The target is an endonuclease/exonuclease/phosphatase family protein from Micromonosporaceae.

Target sequence: MEGAAGGSHLDDVPGRTGRTGLLDVEPALATLSARIRIGSWNVREGIPHPASSPDSRPQALREIVRLVHEHAIDVLALQEVDFTAEGESEILLALLAQTELQYAATLPLSESSFESGGRAGVAVVSRHPVGAIDSFYLRNPRLSVGAGQDRLTLHDKGAVTCTIDFGLDRLSVVSFHSFPFHRFGHSAQEPGFKSIWDGIGRTLSRLDGRRLVLCGDFNTEDRGVILNSLSFPMTTTFSGRPTHNGKGFDDVLYSPDFAPVNRAQLIPNFSDHSLCLAELALCR

Starting minibinder: MEVEIESTPKEGESKSIEVTVDPDGDGEKKPVKVVYFYVKVEDDGKEKKKLIVQYQIGGVDIIQAFELEDEDLEILDDNTVKIKFKFKLIF

Modelled complex:
């Protein structure tokens, strides 16, 4: 594409000449229906960093809603979503009530870091209808540090996957959250963990690698652990860019069916993770 | 599978119904609890009335939001409506 636009906040391409004229509405609508604005976002259960009380969640909810509107987000792949013991989520209810994101598929993963009886988990939230919903937990190596009451054990992690009907097209989206091996004195690349990544890759490879967007908090800067485990190629959006405390843990990976449109954005917010926002065009 | 909700909720009140589905298509029917909420939201200076439903099939929670139209509801007071609304479960 000649004369592409780019910049922060996924700005539209500056003044562009192109193939215009007859049937502008029809070709433009087909082009627009082939583009998707998709974010990956670890939302820290909706509690502003560095606060630790759910009392501060209303501030985060307002910011989540505002950013969805401001950036016209079509799909959010969320990690660390807040779930009550009953499975309800203030974040998801706020999104569904106050934005054009009208569908959610979820998986609660592990106990909340902030609320007794609650859980943290993953979700895909979409403007467009979802289907073929599936989910899985990662094989947990059950790492621990400390002793007695101070013992910290590795919590469950996992993913939720779904299809999204997007105009005449259907695509697959994953919200993925992996283990923080580094908090237990380990590296994600250690040979002893290879079977875990291979298992994740085998599971995700059932999605056949067509029209796929894999969003996540990978908890590692090494994208090779997942890219080398998949049976199909994917492209990174944010590799080498810091998303959390100077480390590039978060990304939006996409299959060859997509091309990036405009500069991808890392958007600072209330969470200790940036919102990773990409605009992808489906190649027809 | 189509589900009908006929109810008189207050805004923000969590209510539920139970339906029976065959999620795998194998004839084995299972109960599904459908939780729903009536909410009012302001969008571009206009009030919208929504029904948000949540249910679990196969261990995965599914949430859908629907904008209610005049034929779906009867306003009883500032915070209470009588609804009759049909929707399809995703599975």
């Amino acid at each position: 594409m000649e004369g592409a636009a780019g910049g922060s906040h996924l700005d539209d391409v500056p003044g562009r000449t192109g193939r215009t004229g007859l049937l502008d509405v029809e070709p433009a609508l087909a082009t627009l229906s082939a583009r998707i604005r998709i974010g990956s976002w670890n939302v820290r259960e909706g509690i502003p960093h560095p606060a630790s009380s759910p009392d501060s969640r209303p501030q985060a909810l307002r910011e989540i809603v505002r950013l969805v509107h401001e950036h016209a987000i079509d799909v959010l792949a969320l990690q660390e979503v807040d779930f009550t013991a009953e499975g309800e989520s203030e974040i998801l209810l706020a999104l569904l009530a106050q934005t054009e994101l009208q569908y959610a598929a979820t998986l609660p993963l592990s106990e909340s870091s902030f609320e007794s009886g609650g859980r943290a988990g993953v979700a895909v939230v979409s403007r467009h209808p979802v289907g073929a919903i599936d989910s899985f937990y990662l094989r947990n190596p059950r790492l621990s540090v400390g002793a007695g009451q101070d013992r910290l054990t590795l919590h469950d992690k996992g993913a939720v996957t779904c299809t999204i009907d997007f105009g005449l097209d259907r695509l697959s989206v994953v919200s993925f959250h992996s283990f923080p091996f580094h908090r237990f004195g380990h590296s994600a690349q250690e040979p002893g963990f290879k079977s875990i990544w291979d298992g994740i890759g085998r599971t995700l490879s059932r999605l056949d690698g067509r029209r796929l967007v894999l969003c996540g908090d990978f908890n590692t800067e090494d994208r090779g652990v997942i890219l080398n485990s998949l049976s199909f190629p994917m492209t990174t959006t944010f590799s080498g860019r810091p998303t959390h405390n100077g480390k590039g843990f978060d990304d939006v990976l996409y299959s060859p069916d997509f091309a990036p449109v405009n500069r991808a954005q890392l958007i600072p917010n209330f969470s200790d993770h940036s919102l990773c926002l990409a605009e992808l065009a489906l190649c027809r | 599978m189509e589900v009908e909700i006929e109810s008189t909720p207050k805004e923000g009140e969590s209510k539920s119904i139970e339906v029976t589905v065959d999620p795998d298509g194998d004839g084995e029917k299972k109960p599904v609890k459908v939780v729903y909420f009536y909410v009012k939201v302001e969008d571009d200076g206009k009030e919208k009335k929504k029904l948000i439903v949540q249910y679990q099939i196969g261990g995965v929670d599914i949430i859908q939001a629907f904008e209610l139209e005049d034929e779906d509801l009867e306003i009883l007071d500032d915070n209470t409506v009588k609804i009759k609304f049909k929707f399809k479960l995703i599975f």

All structures and effects on binding here are computed rather than measured, and reflect how a structure prediction model judges the interface.

Problem: Phe37, on the binder's third strand, rests against the target's Glu88 and Leu93. What happens when F37K trades its aromatic ring for a positively charged chain?

Solution: The modelled interface improves, and this variant becomes the incumbent, the best design so far and the basis for the next trial. Lys37 still touches Leu93 and forms a salt bridge with Glu88. Elsewhere, a close approach between like charges, binder Asp43 and target Glu100, disappears. A flexible chain may suit this spot better than a rigid ring, though how much the charge contributes is unclear.

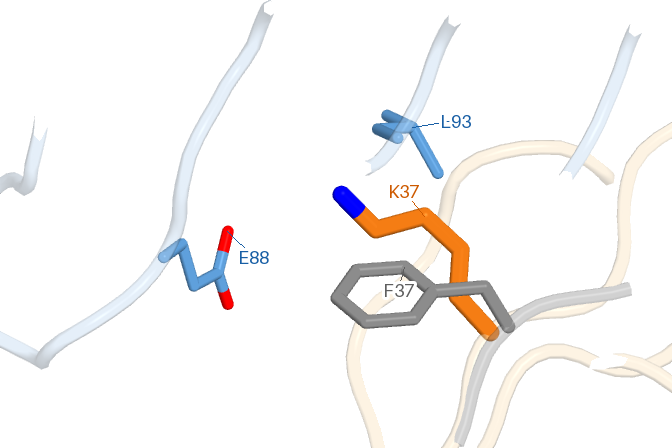
F37K beside target Glu88 and Leu93, with the old side chain in gray, the new one in orange and target residues in blue. Throughout, dashed lines are the polar contacts of just the one model drawn; the text counts only contacts that most of the models share.

Problem: On the fourth strand, binder Lys50 hydrogen-bonds to the target backbone at Leu96, Ala97 and Thr99. It also leans on Ala97 and hydrogen-bonds to target Gln102. How does K50S fare?

Solution: The variant is predicted to bind far more weakly, so Lys50 stays. Ser50 makes no lasting contact with the target, and binder Lys37 and Ile52 lose their packing against target Leu93 and Ala97, respectively. Backbone carbonyls at the end of a helix are good partners for a lysine's amino group, and serine is probably too short to reach them.

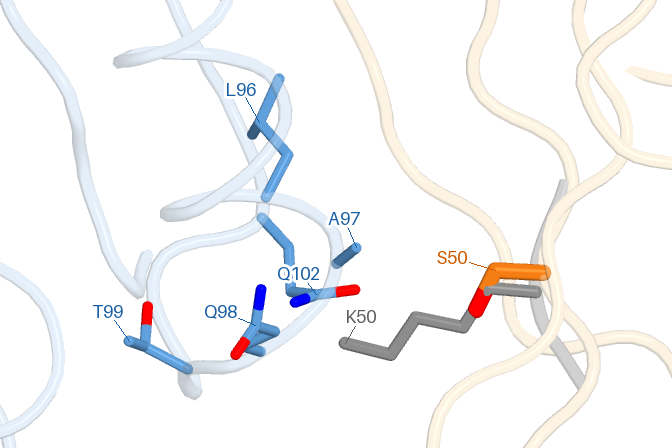
K50S with target Leu96, Ala97, Gln98, Thr99 and Gln102.

Problem: Ala65, on the binder's fifth strand, sits against target Leu96 and Gln102, pairing backbone to backbone with the latter. What does A65Y do?

Solution: By the model, this design is much less likely to bind, and the incumbent keeps Ala65. The variant cannot be placed reliably on the target, so its contacts are unknown. The likely trouble is space: a tyrosine ring in a spot that fits a methyl group could force the paired backbones apart.

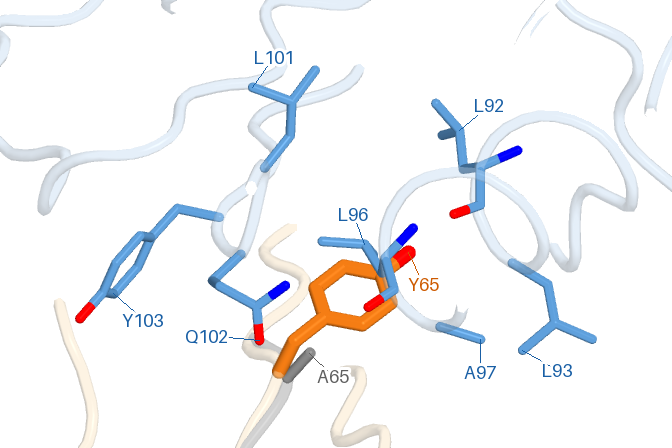
A65Y laid onto the incumbent's pose, among target residues including Leu92, Leu96, Gln102 and Tyr103.

Problem: Also on the fifth strand, binder Asp61 shares a backbone hydrogen bond with target Thr106. What follows when D61I makes its side chain hydrophobic?

Solution: Tighter binding is predicted, and D61I joins F37K in the incumbent. Ile61 preserves the backbone pairing and packs against target Gly87 and Pro108, while binder Ile90 gains contact with target Ile133. In exchange, binder Ser14 loses a hydrogen bond to target Glu88, and binder Lys37 loses its salt bridge and its packing with target Leu93. Isoleucine favors strands and is easier to bury than a carboxylate, which may outweigh those losses.

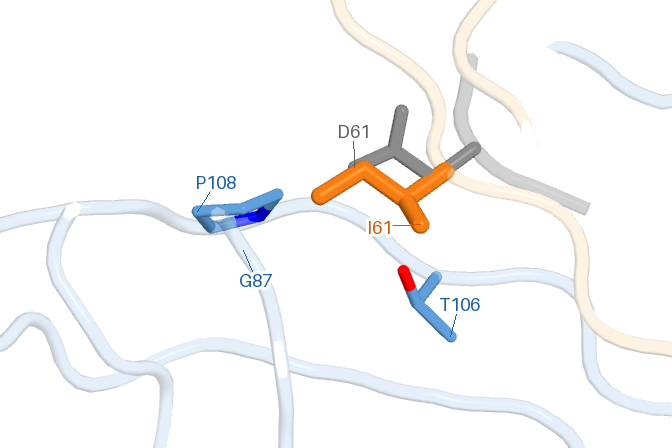
D61I with target Gly87, Thr106 and Pro108.

Problem: Val41, on the binder's third strand, touches Ala97 in a target helix. What comes of adding a carbon with V41I?

Solution: The modelled interface is about as good as before, and Val41 stays. Ile41 reaches target Gln98 as well as Ala97, and binder Phe91 gains a backbone hydrogen bond with target Ala132. The contacts do not explain why these additions bring no benefit.

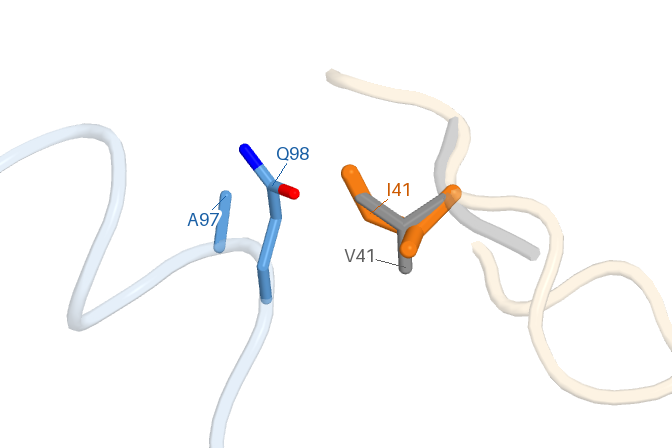
V41I beside target Ala97 and Gln98.

Problem: Ile90 lies in a loop near the binder's C-terminus, against target Val130 and Ile133. How does the aromatic edit I90F compare?

Solution: Predicted binding is essentially unchanged, so the incumbent stands. Phe90 holds on to Val130 but lets go of Ile133, while binder Gln64 picks up target Tyr103. The gain and the loss may roughly cancel.

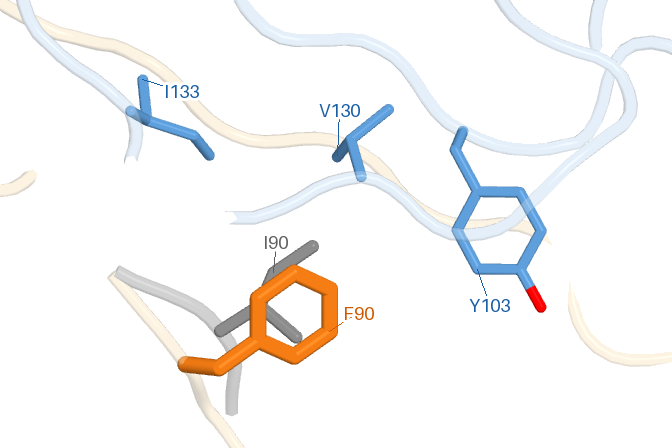
I90F with target Tyr103, Val130 and Ile133.

Problem: Binder Ile62, on the fifth strand, also contacts target Ile133. What is the effect of shortening it with I62V?

Solution: The model finds binding about equally likely, and Ile62 is retained. Val62 still meets Ile133, and a backbone hydrogen bond appears between binder Phe91 and target Ala132. Both side chains are branched, hydrophobic and comfortable in strands, so they probably do the same job.

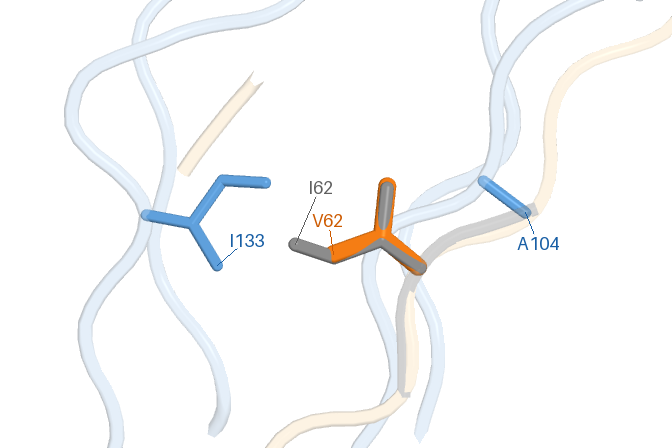
I62V near target Ala104 and Ile133.

Problem: Val60, on the same binder strand, is another neighbor of target Ile133. What happens when V60L lengthens it?

Solution: The modelled interface holds level, and the edit is not carried forward. Leu60 spreads across target Ile133, Asp134 and Ser135. Binder Ile61 now touches target Phe83, and binder Phe91 pairs with the target backbone at Ala132 and Ile133. Valine may already supply the packing that matters here.

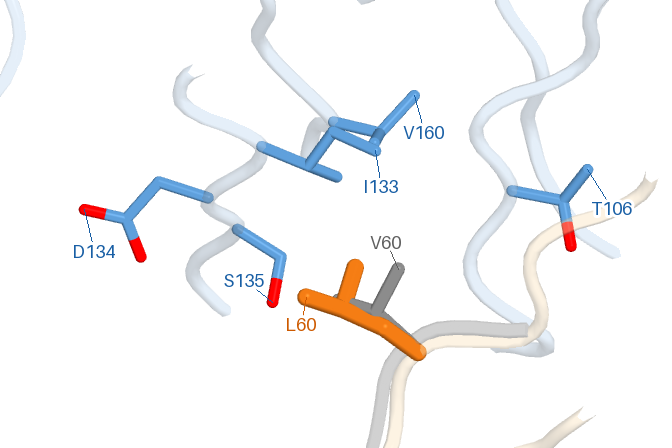
V60L with target Thr106, Ile133, Asp134, Ser135 and Val160.

Problem: Gly59, in a binder loop, only grazes target Thr106, Leu107 and Pro108. How does the design respond when G59W installs the largest side chain?

Solution: It is predicted to bind about as tightly as the incumbent, which keeps its glycine. Trp59 lies against target Tyr137, and binder Phe91 again forms backbone hydrogen bonds with target Ala132 and Ile133. There seems to be room for a large ring, but little reward for it.

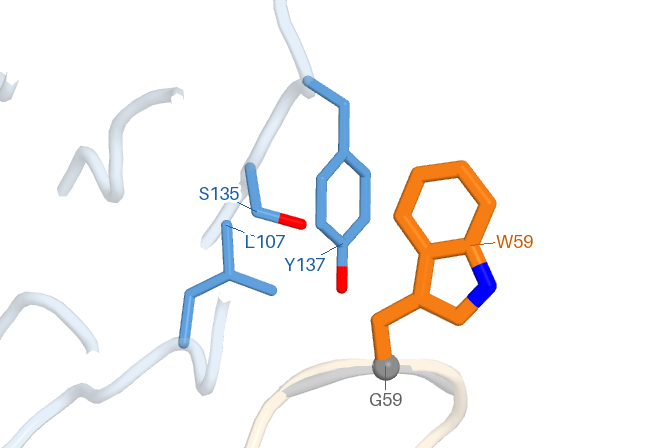
G59W with target Leu107, Ser135 and Tyr137.

Problem: G59Y replaces the same lightly engaged binder glycine with a ring bearing a hydroxyl. Where does this trial land?

Solution: Predicted binding hardly moves, and Gly59 remains. Tyr59 meets target Tyr137, and binder Phe91 gains the same backbone bonds as with tryptophan. Perhaps the added packing only offsets the loss of glycine's backbone freedom in the loop.

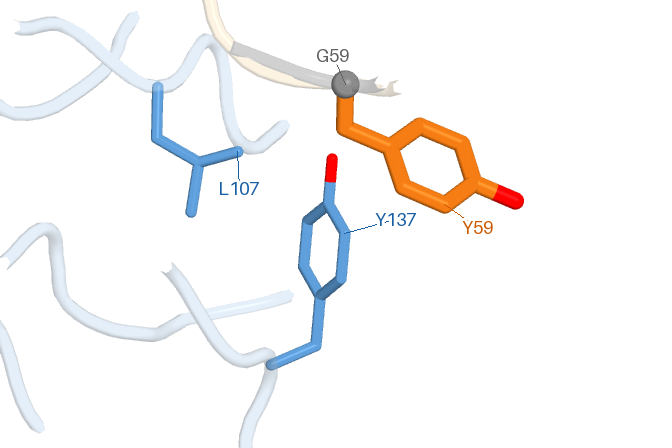
G59Y beside target Leu107 and Tyr137.

Problem: Binder Val41 offers a small hydrophobic surface to target Ala97. What if V41H puts a polar ring there?

Solution: The modelled interface neither improves nor deteriorates appreciably, so the incumbent is unchanged. His41 contacts target Gln98 instead of Ala97, and the salt bridge between binder Lys37 and target Glu88 returns. With valine, isoleucine and histidine faring alike, this position appears tolerant.

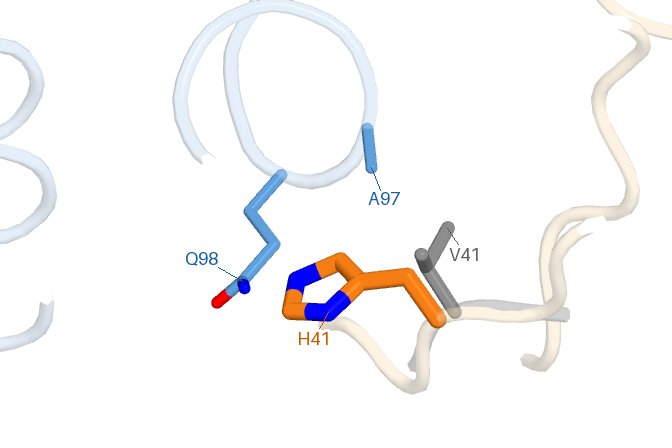
V41H with target Ala97 and Gln98.

Problem: Glu11 sits in a binder loop and has no consistent contact with the target. Does reversing its charge with E11K matter?

Solution: By the model, the variant is about as likely to bind, and Glu11 stays. Lys11 finds no target partner either, so the position is probably too remote for its charge to count.

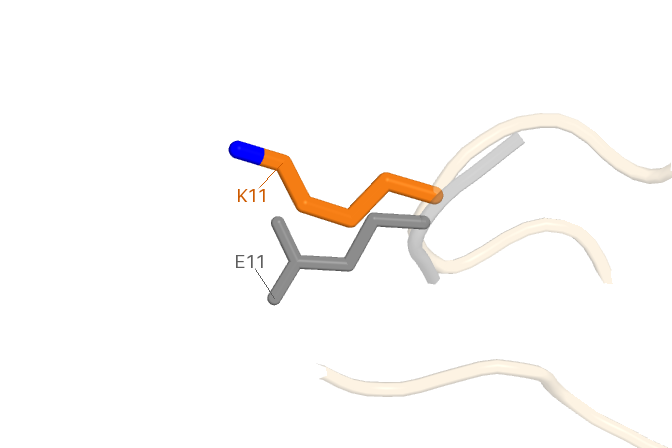
E11K, with no target residue close enough to be drawn.

Problem: In the incumbent, binder Lys37 only brushes target Glu88 and Leu93. What results when K37L removes its charge?

Solution: Predicted affinity is much the same, and Lys37 is kept. Leu37 settles against Leu93. A positive charge therefore seems dispensable here, at least with Ile61 present, and the earlier gain from F37K may owe something simply to removing phenylalanine.

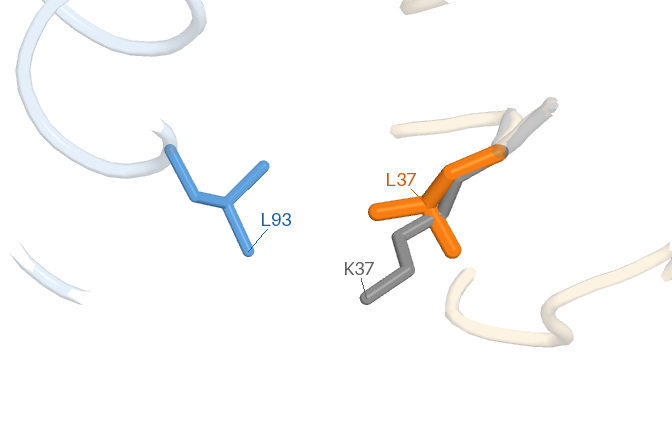
K37L beside target Leu93, with the incumbent laid onto the variant's pose.

Problem: Binder Gly59 skims the target from Thr106 to Pro108. How does G59I, with its branched aliphatic side chain, perform?

Solution: The modelled interface is on a par with the incumbent's, so the edit is set aside. Ile59 contacts target Leu107 and Tyr137. Like the aromatic variants, it reaches a patch that apparently adds little overall.

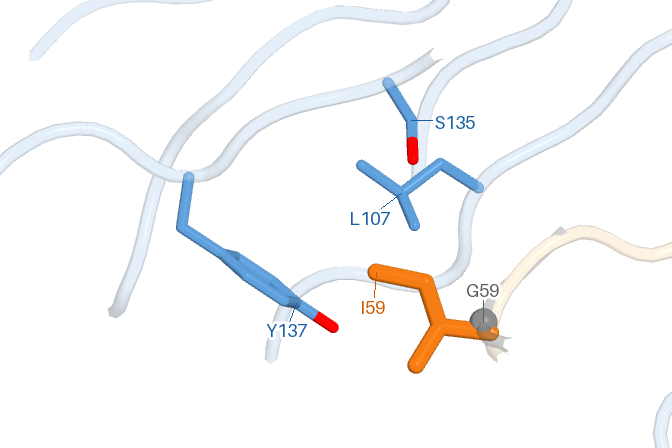
G59I with target Leu107, Ser135 and Tyr137.

Problem: Binder Ile90 nestles against target Val130 and Ile133. What does moving its branch point with I90L do?

Solution: The model sees no real change in the likelihood of binding, and Ile90 stays. Leu90 exchanges both partners for target Tyr103. Taken with the phenylalanine result, this suggests that the patch accepts hydrophobic side chains in several arrangements.

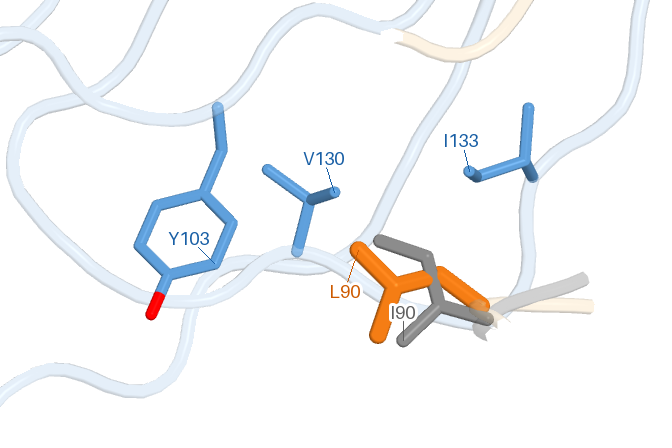
I90L among target Tyr103, Val130 and Ile133.

Problem: Ser14, in a binder loop, makes only glancing contact with target Glu88. What happens when S14A takes away its hydroxyl?

Solution: Binding is predicted to be about equally tight, and the incumbent stands. Ala14 has no persistent target contact, while binder Lys37 regains its salt bridge with Glu88. The hydroxyl probably contributes little, and once again the bridge returns without a net gain.

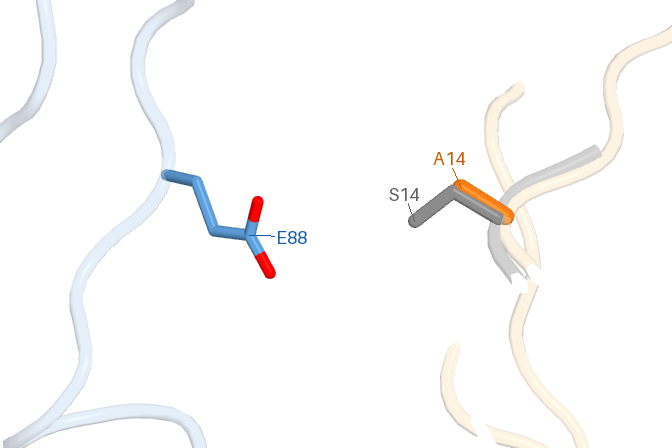
S14A near target Glu88.

The best design overall carries F37K and D61I. Its interface is modelled with confidence, and it is predicted to be far more likely to bind than the starting design.

Final sequence: MEVEIESTPKEGESKSIEVTVDPDGDGEKKPVKVVYKYVKVEDDGKEKKKLIVQYQIGGVIIIQAFELEDEDLEILDDNTVKIKFKFKLIF

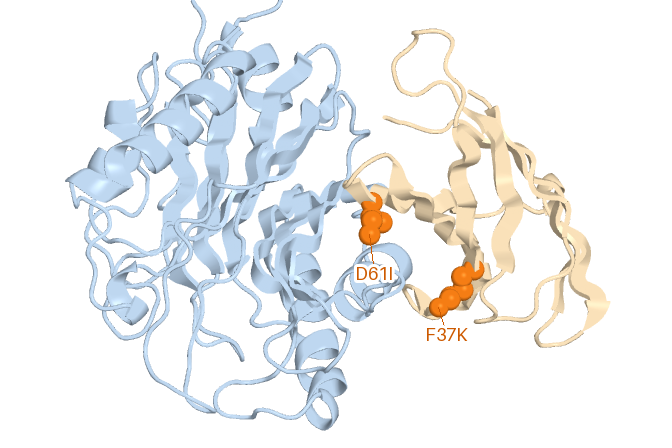
The final complex, with the target in pale blue, the binder in pale orange and the side chains changed by F37K and D61I as orange spheres.

For this target, the predictions favor a binder strand that pairs with the target's backbone and covers the neighboring surface with hydrophobic side chains. Binder Ile61, Ile63 and Ala65 pair with target Thr106, Ala104 and Gln102, respectively. Position 61 does better with isoleucine than with aspartate, and position 65 appears to need a small residue. Alongside, binder Ile52 and Ile63 cover the target helix around Leu96, and binder Gln54 hydrogen-bonds to the backbone of target Gly87, although no trial tests these positions.

The predictions also favor a long, positively charged hydrogen-bond donor at binder position 50, where lysine reaches the backbone at the end of that helix. At binder position 37, lysine is preferred to phenylalanine, and leucine serves as well as lysine in the final design. Binder positions 60, 62 and 90, around target Ile133, accept each hydrophobic alternative tried, while the edits at 11, 14, 41 and 59 make little difference. By the model, the things to avoid are shortening Lys50, crowding Ala65 with a bulky ring, and assuming that extra contacts alone mean tighter binding.